The starting design is a 126-residue nanobody that sets its CDR2 and CDR3 loops against helices and neighbouring loops of a lysophospholipase L1-like esterase from Aestuariispira.

Target: MAVTHICFLGASTTEGQGDETGLGWPGRLMDLTYPATEGGRPAAYNLGVRGQTTRMQAKRWEAECLERLPDYGKCALVASFGLNDVARVDGGPPRVPMRRTLETVRAVMEKAGSLGEVLWLGPAPVDESVMPIVSEAGYEFLFTHEAIGELNQNYIRLAAELDIPYLDLFTPLLGDAGYLAALKANDGLHPTGDGYQIVAERVAVWDAWRCLTG

Starting nanobody: QVQLVESGGGLVQAGGSLRLSCAVSGRISDDEAVGWFRQAPGKEREFVATIRMPLGWKLYADSVKGRFTISRDTAKNMVFLQMNSLKIEDTALYYCAVKTEGRRAYLDRESVYDYWGQGTQVTVSS

In silico complex, binder last:
């Protein structure tokens, strides 16, 4: 049976902040995978919420998915979280310590597979040359590739332990001139639509996504 | 009609290992998950482990985490349970079960599984 319902979990980069079209990578991915001239496009729900840590997402993901994923459908969850956890705010420590992030993500991912097929996207890089950035609320957020890289490596290990398909976005996007340019064209954390298109294209050719949508 | 055949049970000493197999016969294009459950004498059947067939997500009961491993061979439509560091309390009749509907469900609940095998006995001696 073909997939019928997909929830996209995450924070601002899942929500699509900075994308002029409003699609974000989830909407662009759905357009790439399900051209308008072909039937069978599943319901897709963008559940990104700007600024959220994994702990905030852990409080809402299940209830939000249960409202959207019917008990009669073939369902999937595509998760991308933890970038906000590693941010240092106003010169302080990370918003969430790495150990706590991993405990939270493990608990979520171990339960998520009861609701559908689970796919996991790693964090994207930032433009370090413009860090720290100032949020809408006036707080300074510092993201570093050292911290994001550590998160990515821990996620690779955890995903392998849990046997959940994981797409490393960090490593290839570090060297992607188009992605870096899209970050510079906005705030250094959230790319423009060109950057979200690059992410969507990488997900579209990923074996796990193709297996799900096949 | 789906049929499930468990194999690999037997007598083993505590600390030893066994590998259970579940062969799923019949055409099941929409199989979502295959689970293992067990029933010790005088006890209710309890969840052991489950695996989603398409992409391999797994869940284990707390009592077996780190000792048991579930795996699948999608080409052969088979599921395996590798049981290591066996304890006397692992003695039970082990069943495989299939959830065939593409519906949202908590996969550690036996009530969501549509088809069941006859079971294979595992006996752990001291």
């Amino acid at each position: 049976m073909a997939v019928t319902h997909i929830c996209f979990l995450g924070a601002s980069t899942t929500e699509g902040q900075g994308d002029e079209t409003g699609l974000g990578w989830p909407g662009r991915l759905m357009d790439l995978t399900y051209p308008a001239t072909e039937g069978g496009r599943p319901a897709a729900y963008n559940l990104g919420v700007r600024g959220q840590t994994t702990r905030m997402q852990a409080k809402r993901w299940e209830a939000e998915c249960l409202e959207r994923l019917p008990d009669y459908g073939k369902c999937a969850l595509v998760a991308s979280f933890g970038l906000n956890d590693v941010a240092r705010v106003d010169g302080g420590p990370p918003r969430v310590p790495m150990r706590r992030t991993l405990e939270t993500v493990r608990a979520v991912m171990e339960k998520a597979g009861s609701l559908g097929e689970v796919l996991w996207l790693g964090p994207a890089p930032v433009d370090e040359s413009v860090m720290p950035i100032v949020s809408e609320a006036g707080y300074e957020f510092l993201f570093t590739h050292e911290a994001i890289g550590e998160l990515n490596q821990n996620y690779i290990r955890l995903a392998a332990e849990l046997d959940i398909p994981y797409l490393d976005l960090f490593t290839p996007l570090l060297g992607d001139a188009g992605y870096l340019a899209a970050l510079k064209a906005n705030d250094g954390l959230h790319p423009t639509g060109d950057g979200y298109q690059i992410v969507a294209e990488r997900v579209a050719v990923w074996d796990a996504w193709r297996c799900l949508t096949g | 009609q789906v049929q499930l055949v468990e194999s690999g049970g037997g007598l083993v000493q505590a600390g030893g290992s066994l590998r259970l197999s579940c062969a799923v016969s019949g055409r099941i294009s929409d199989d979502e998950a295959v689970g293992w459950f067990r029933q010790a004498p005088g006890k209710e059947r309890e969840f052991v482990a489950t695996i989603r067939m398409p992409l391999g997500w797994k869940l284990y009961a707390d009592s077996v985490k780190g000792r048991f491993t579930i795996s699948r061979d999608t080409a052969k439509n088979m599921v395996f349970l590798q049981m290591n560091s066996l304890k006397i309390e692992d003695t039970a009749l082990y069943y495989c079960a299939v959830k065939t509907e593409g519906r949202r469900a908590y996969l550690d609940r036996e009530s969501v599984y549509d088809y069941w095998g006859q079971g294979t006995q595992v006996t752990v001696s001291s």

All structures and binding outcomes here are predicted, not measured. Numbering runs sequentially along each chain and follows no antibody scheme.

In CDR2, Arg52 and Lys58 pair with target Glu117 and Asp163, while Leu55 and Trp57 supply nonpolar packing. In CDR3, Arg104 lies along the target loop around Leu69, and Tyr106 reaches target Glu62. Each mutant is built on and compared with the reference, the best design so far, which is initially this one.

What does R52H do in CDR2?

Result: Computed binding goes down sharply. Besides its salt bridge, Arg52 hydrogen-bonds to the backbone of target Gly113 and Gly116. The mutant has no reliable pose, but the shorter, mostly neutral histidine probably cannot make these links.

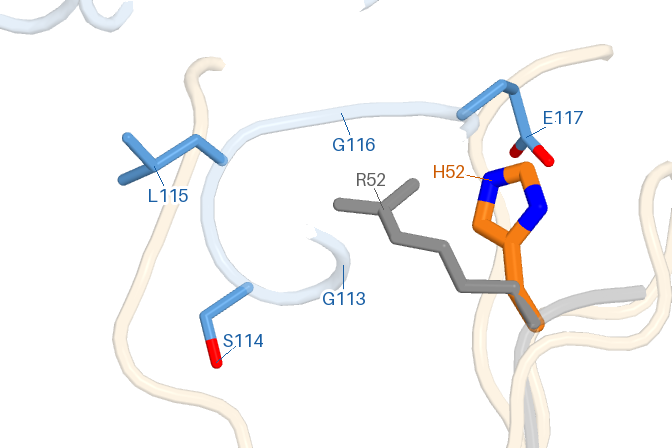
R52H is laid onto the earlier pose, with the old side chain gray, the new one orange and target residues Gly113 to Glu117 blue. Throughout, dashed lines are the polar contacts of just the one model drawn; the text counts only contacts that most of the models share.

How does G56E, in the same loop, fare?

Result: It comes out far behind in the prediction, with no settled placement. Gly56 only grazes target Asp163, and glutamate may crowd that spot or repel the acid.

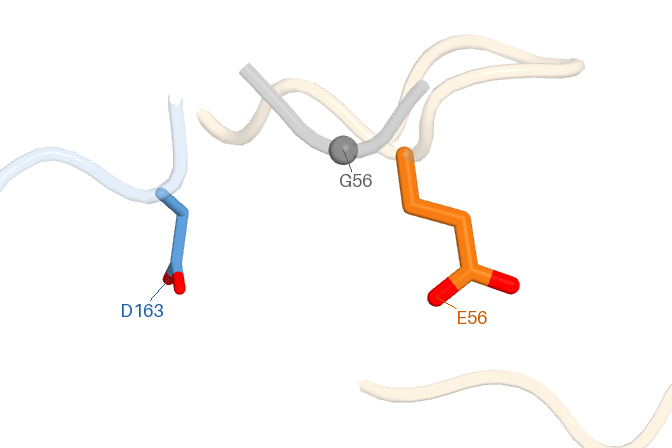
G56E is shown beside target Asp163.

What follows from reversing a CDR3 charge with R104E?

Result: Computed binding goes down. Arg104 rests against target Leu66, Leu69, Asp71 and Leu115 and hydrogen-bonds to the Leu69 backbone. The mutant's position is uncertain, but a glutamate side chain cannot donate that bond and might repel Asp71.

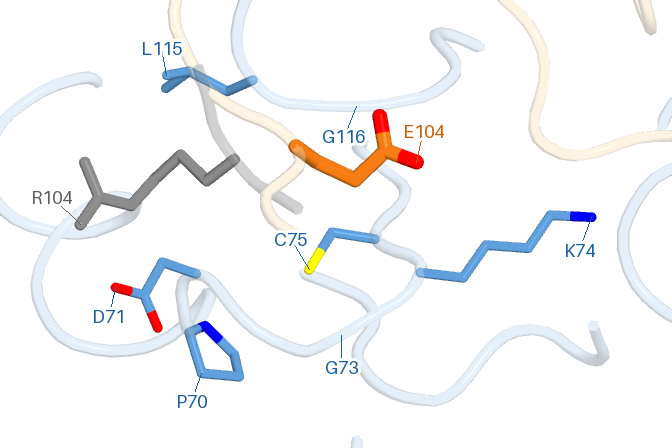
R104E is shown with target Pro70, Asp71, Lys74 and Leu115.

What about the nonpolar substitution G56I?

Result: This mutant falls far behind in the prediction and cannot be placed reliably. Since both an acid and a hydrocarbon do badly near target Asp163, the loop likely needs glycine's small size or backbone freedom.

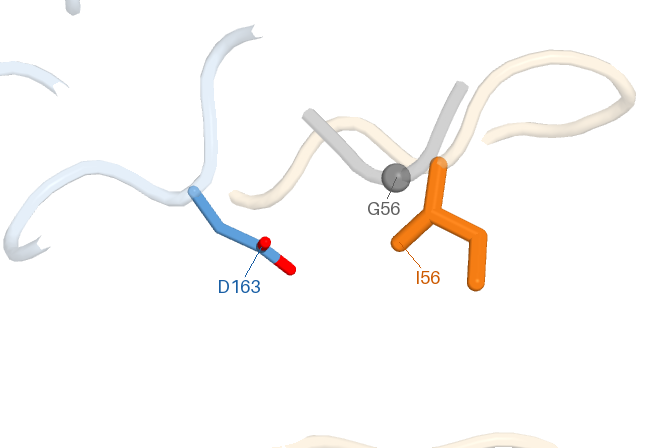
G56I is shown beside target Asp163.

How does L55Y compare?

Result: Computed binding drops steeply. Leu55 sits against target Pro165 and Cys211. Tyrosine's hydroxyl or added length may suit that nonpolar patch poorly, though there is no dependable pose to confirm it.

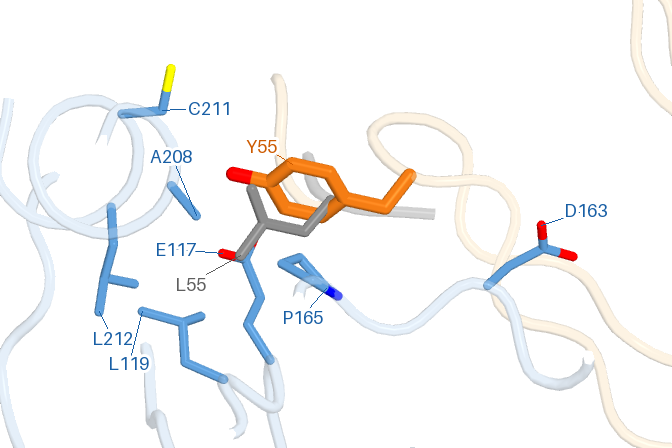
L55Y appears among target Leu119, Pro165, Ala208 and Cys211.

What happens with P54T/R104I?

Result: The pair comes out far behind in the prediction, its placement unresolved. It removes both the proline lying against target Glu117 and the arginine bonded to the target's Leu69 backbone, so either substitution could be responsible.

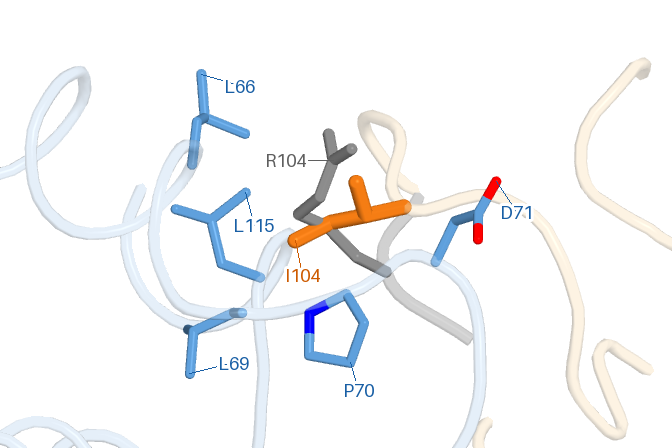
R104I appears with target Leu66, Leu69, Asp71 and Leu115.

Where does R52Y/R103K land?

Result: It lands far behind in the prediction, without a trustworthy pose. Losing Arg52's polar links is a plausible cause, as with histidine, but changing Arg103, which touches target Asp71, may contribute.

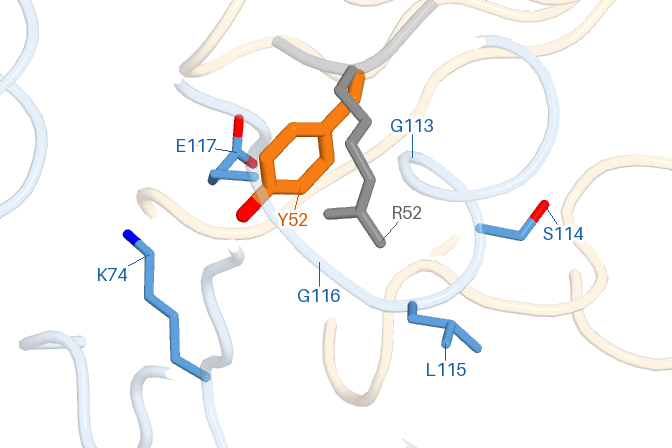
R52Y is laid onto the earlier pose near target Gly113, Gly116 and Glu117.

What is the effect of L55V/A105L?

Result: Computed binding goes down a long way, and no clear pose emerges. Valine may fall short of target Pro165 and Cys211, or leucine may crowd target Ser114 and Leu115, which Ala105 only brushes.

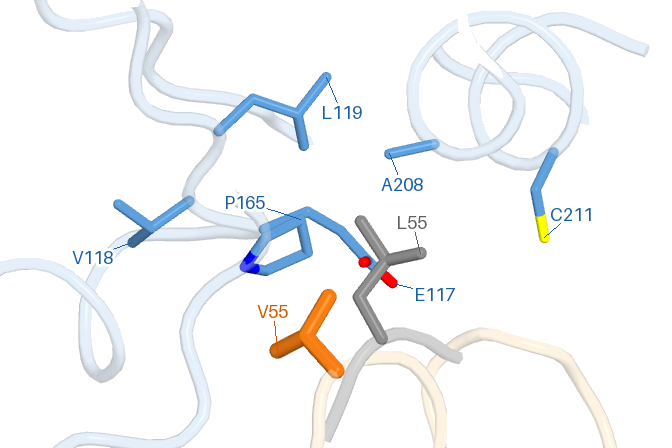
L55V is drawn with target Pro165, Ala208 and Cys211.

How does E32D/L59F, spanning CDR1 and CDR2, perform?

Result: It finishes far behind in the prediction, with uncertain placement. Glu32 has no consistent target contact and Leu59 merely skims target Glu110, so the contacts do not explain the loss.

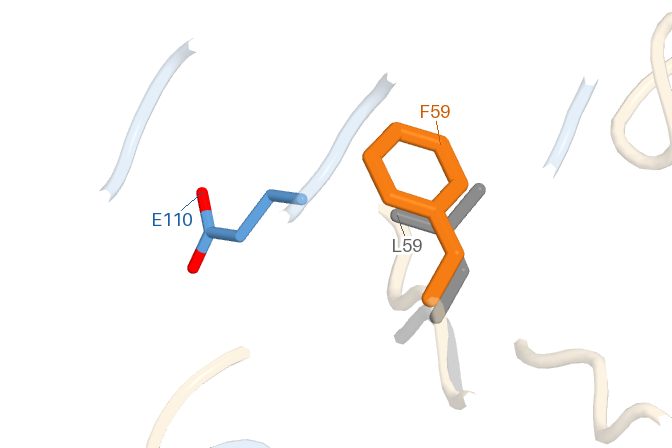
L59F is drawn beside target Glu110.

What does exchanging aromatic rings with W57F do?

Result: Computed binding goes up markedly, and this mutant becomes the reference. Phe57 keeps the packing against target Glu110, Gly113 and Ile164 while giving up tryptophan's hydrogen bond to the target's Met109 backbone. The smaller ring may simply fit better. Elsewhere, binder Glu32 gains a salt bridge to target Lys74, and Arg52 trades its bridge with target Glu117 for a bond to the target's Ser114 backbone.

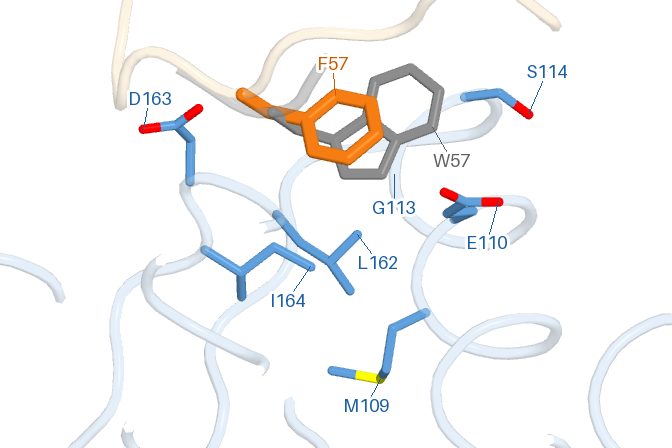
W57F is shown among target Met109, Glu110, Gly113 and Ile164.

How does K58H fare on this reference?

Result: It comes out far behind in the prediction. Histidine still touches target Asp163, with a hydrogen bond replacing the salt bridge. Binder Glu32 also loses its bridge to target Lys74 while Asp31 gains one, so the cost may reflect a wider shift.

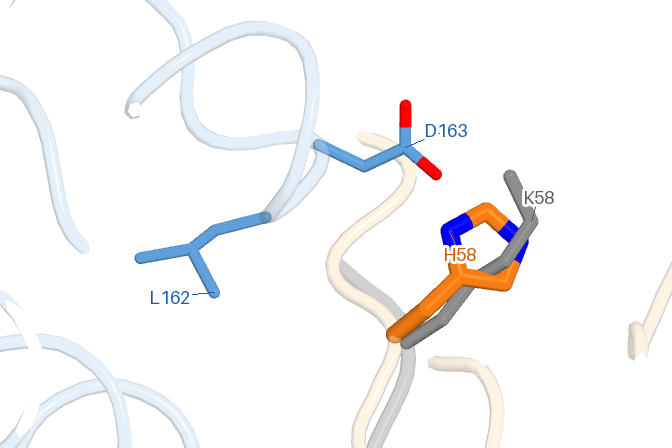
K58H is shown with target Leu162 and Asp163.

What does L55F change?

Result: Computed binding stays about level, and the reference stands. Phenylalanine keeps leucine's contacts with target Glu117, Pro165 and Cys211 and adds Leu119 and Ala208, without a net gain. Its tolerance suggests that tyrosine's hydroxyl was the earlier problem, although the reference has since changed.

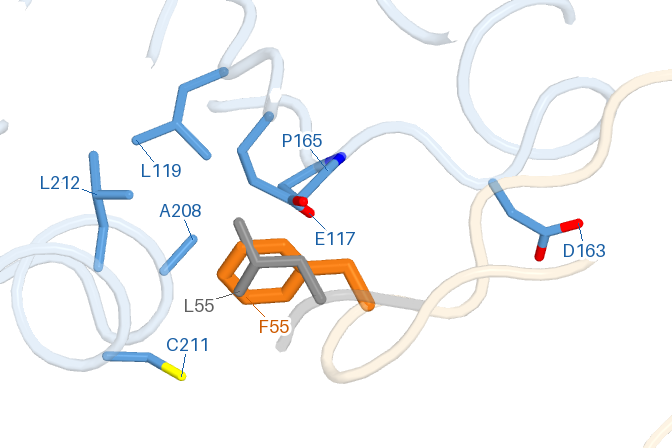
L55F appears among target Glu117, Leu119, Pro165, Ala208 and Cys211.

What comes of Y106L in CDR3?

Result: Computed binding goes down heavily. Tyr106 hydrogen-bonds to target Glu62 and lies across target Lys111, Ser114 and Leu115. Leucine lacks both hydroxyl and ring, which may be why the mutant finds no convincing pose.

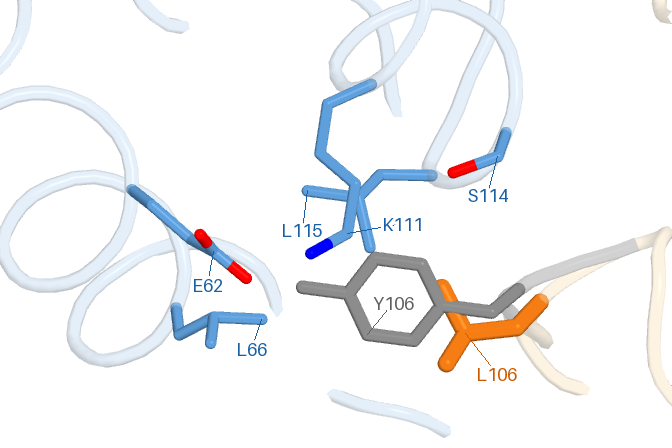
Y106L appears with target Glu62, Lys111, Ser114 and Leu115.

How does F57M compare?

Result: The prediction puts it far behind. Methionine still meets target Gly113 and Ile164 and reaches Val118, but leaves Glu110. A flat, rigid ring probably covers this helix surface better than a flexible chain.

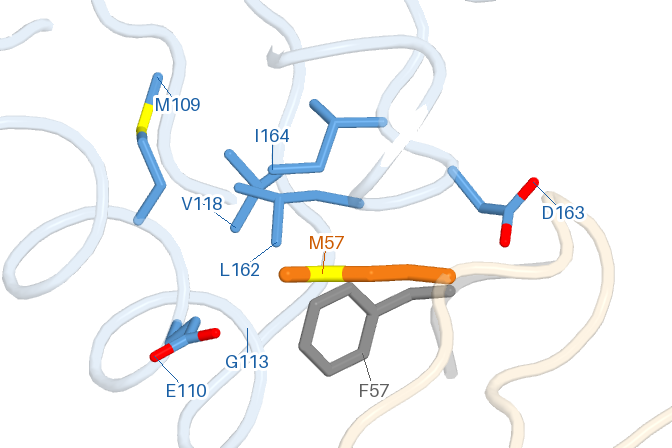
F57M is drawn with target Glu110, Gly113, Val118 and Ile164.

What happens with G102W in CDR3?

Result: It comes out behind in the prediction. Gly102 lightly touches target Met1 and Gly73 through Cys75. Tryptophan leans on target Lys74, whose salt bridge with binder Glu32 disappears, so the added bulk may disturb this edge.

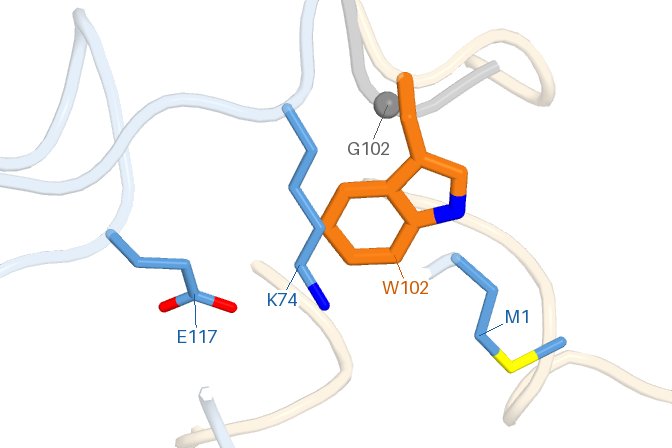
G102W is drawn with target Met1, Lys74 and Glu117.

Where does L55F/A105G land?

Result: It comes out ahead in the prediction and becomes the reference. Phe55 adds contact with target Ala208, while Gly105, like alanine, only grazes target Ser114 and Leu115. Binder Phe57 and Glu101 gain hydrogen bonds to the backbones of target Asp163 and Met1, respectively. Because L55F alone is neutral, glycine seems to matter, by itself or together with Phe55, perhaps by letting CDR3 settle differently.

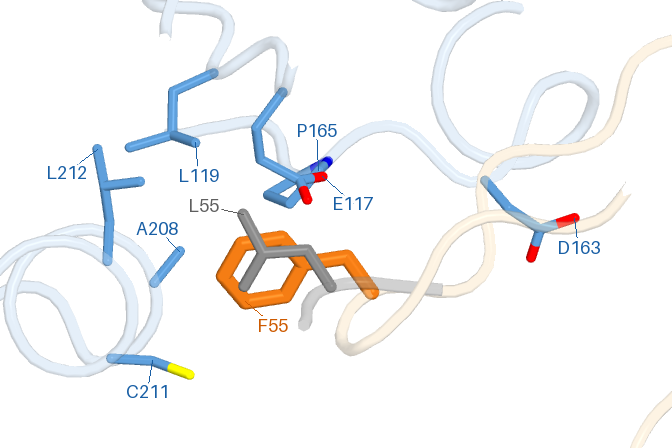
L55F is shown with target Glu117, Pro165, Ala208 and Cys211.

What does P54R do in CDR2?

Result: Computed binding goes up, making this mutant the reference. Pro54 touches target Cys211; arginine keeps that contact, hydrogen-bonds to its backbone and lies against target Glu117. Binder Asp31 also gains a salt bridge to target Lys74. These additions appear to outweigh placing Arg54's positive charge near that same lysine.

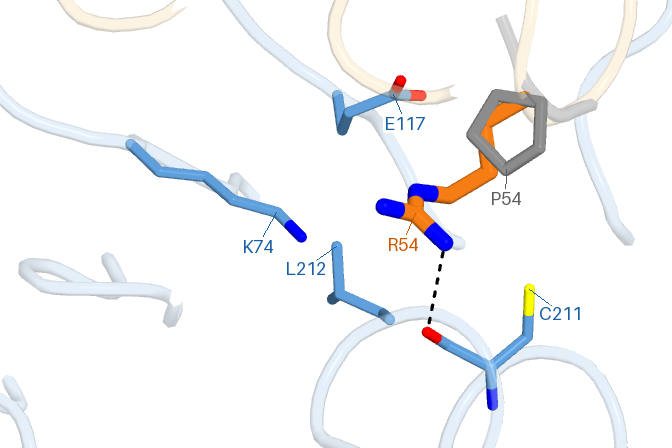
P54R is shown with target Lys74, Glu117 and Cys211.

How does K58L fare?

Result: It draws roughly even in the prediction, so the reference keeps Lys58. Leucine gives up the salt bridge but rests against target Asp163, and its backbone hydrogen-bonds to that of target Leu162. The charge thus seems dispensable here, and its loss alone is unlikely to explain the histidine result.

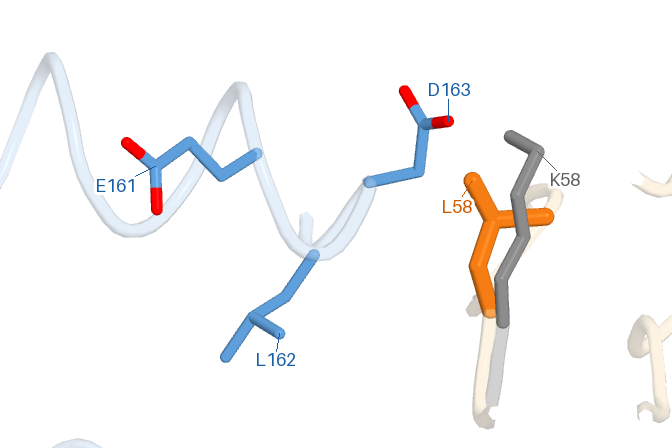
K58L is shown with target Glu161, Leu162 and Asp163.

The best design carries P54R/L55F/W57F/A105G and comes out far ahead of the start in the prediction, with a confidently modelled interface.

Final nanobody: QVQLVESGGGLVQAGGSLRLSCAVSGRISDDEAVGWFRQAPGKEREFVATIRMRFGFKLYADSVKGRFTISRDTAKNMVFLQMNSLKIEDTALYYCAVKTEGRRGYLDRESVYDYWGQGTQVTVSS

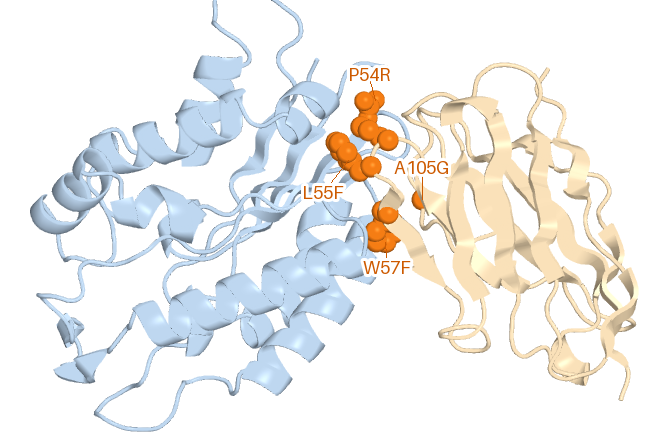
The final complex shows the target in pale blue and the binder in pale orange, with side chains that differ from the start as orange spheres.

Against this target, the predictions favor a CDR2 that combines nonpolar packing with long hydrogen-bond donors. The clearest gain comes from phenylalanine at binder position 57, over target Glu110, Gly113 and Ile164. Position 55 takes leucine or phenylalanine against target Pro165 and Cys211. Arginine at 52 bonds to the target backbone at Gly113 and Ser114, and arginine at 54 does so at Cys211. Position 58 accepts lysine or leucine beside target Asp163.

In CDR3, they favor Arg104 along target Leu69 to Asp71, Tyr106 reaching target Glu62, and glycine at 102 and, alongside Phe55, at 105. Binder Asp31 and framework Lys65 add modelled salt bridges to target Lys74 and Glu110, though neither position is tested by substitution.

The binder substitutions to avoid, on these predictions, are histidine at 52 or 58, tyrosine at 55, bulk at 56 or 102, methionine at 57, an acid at 104 and leucine at 106.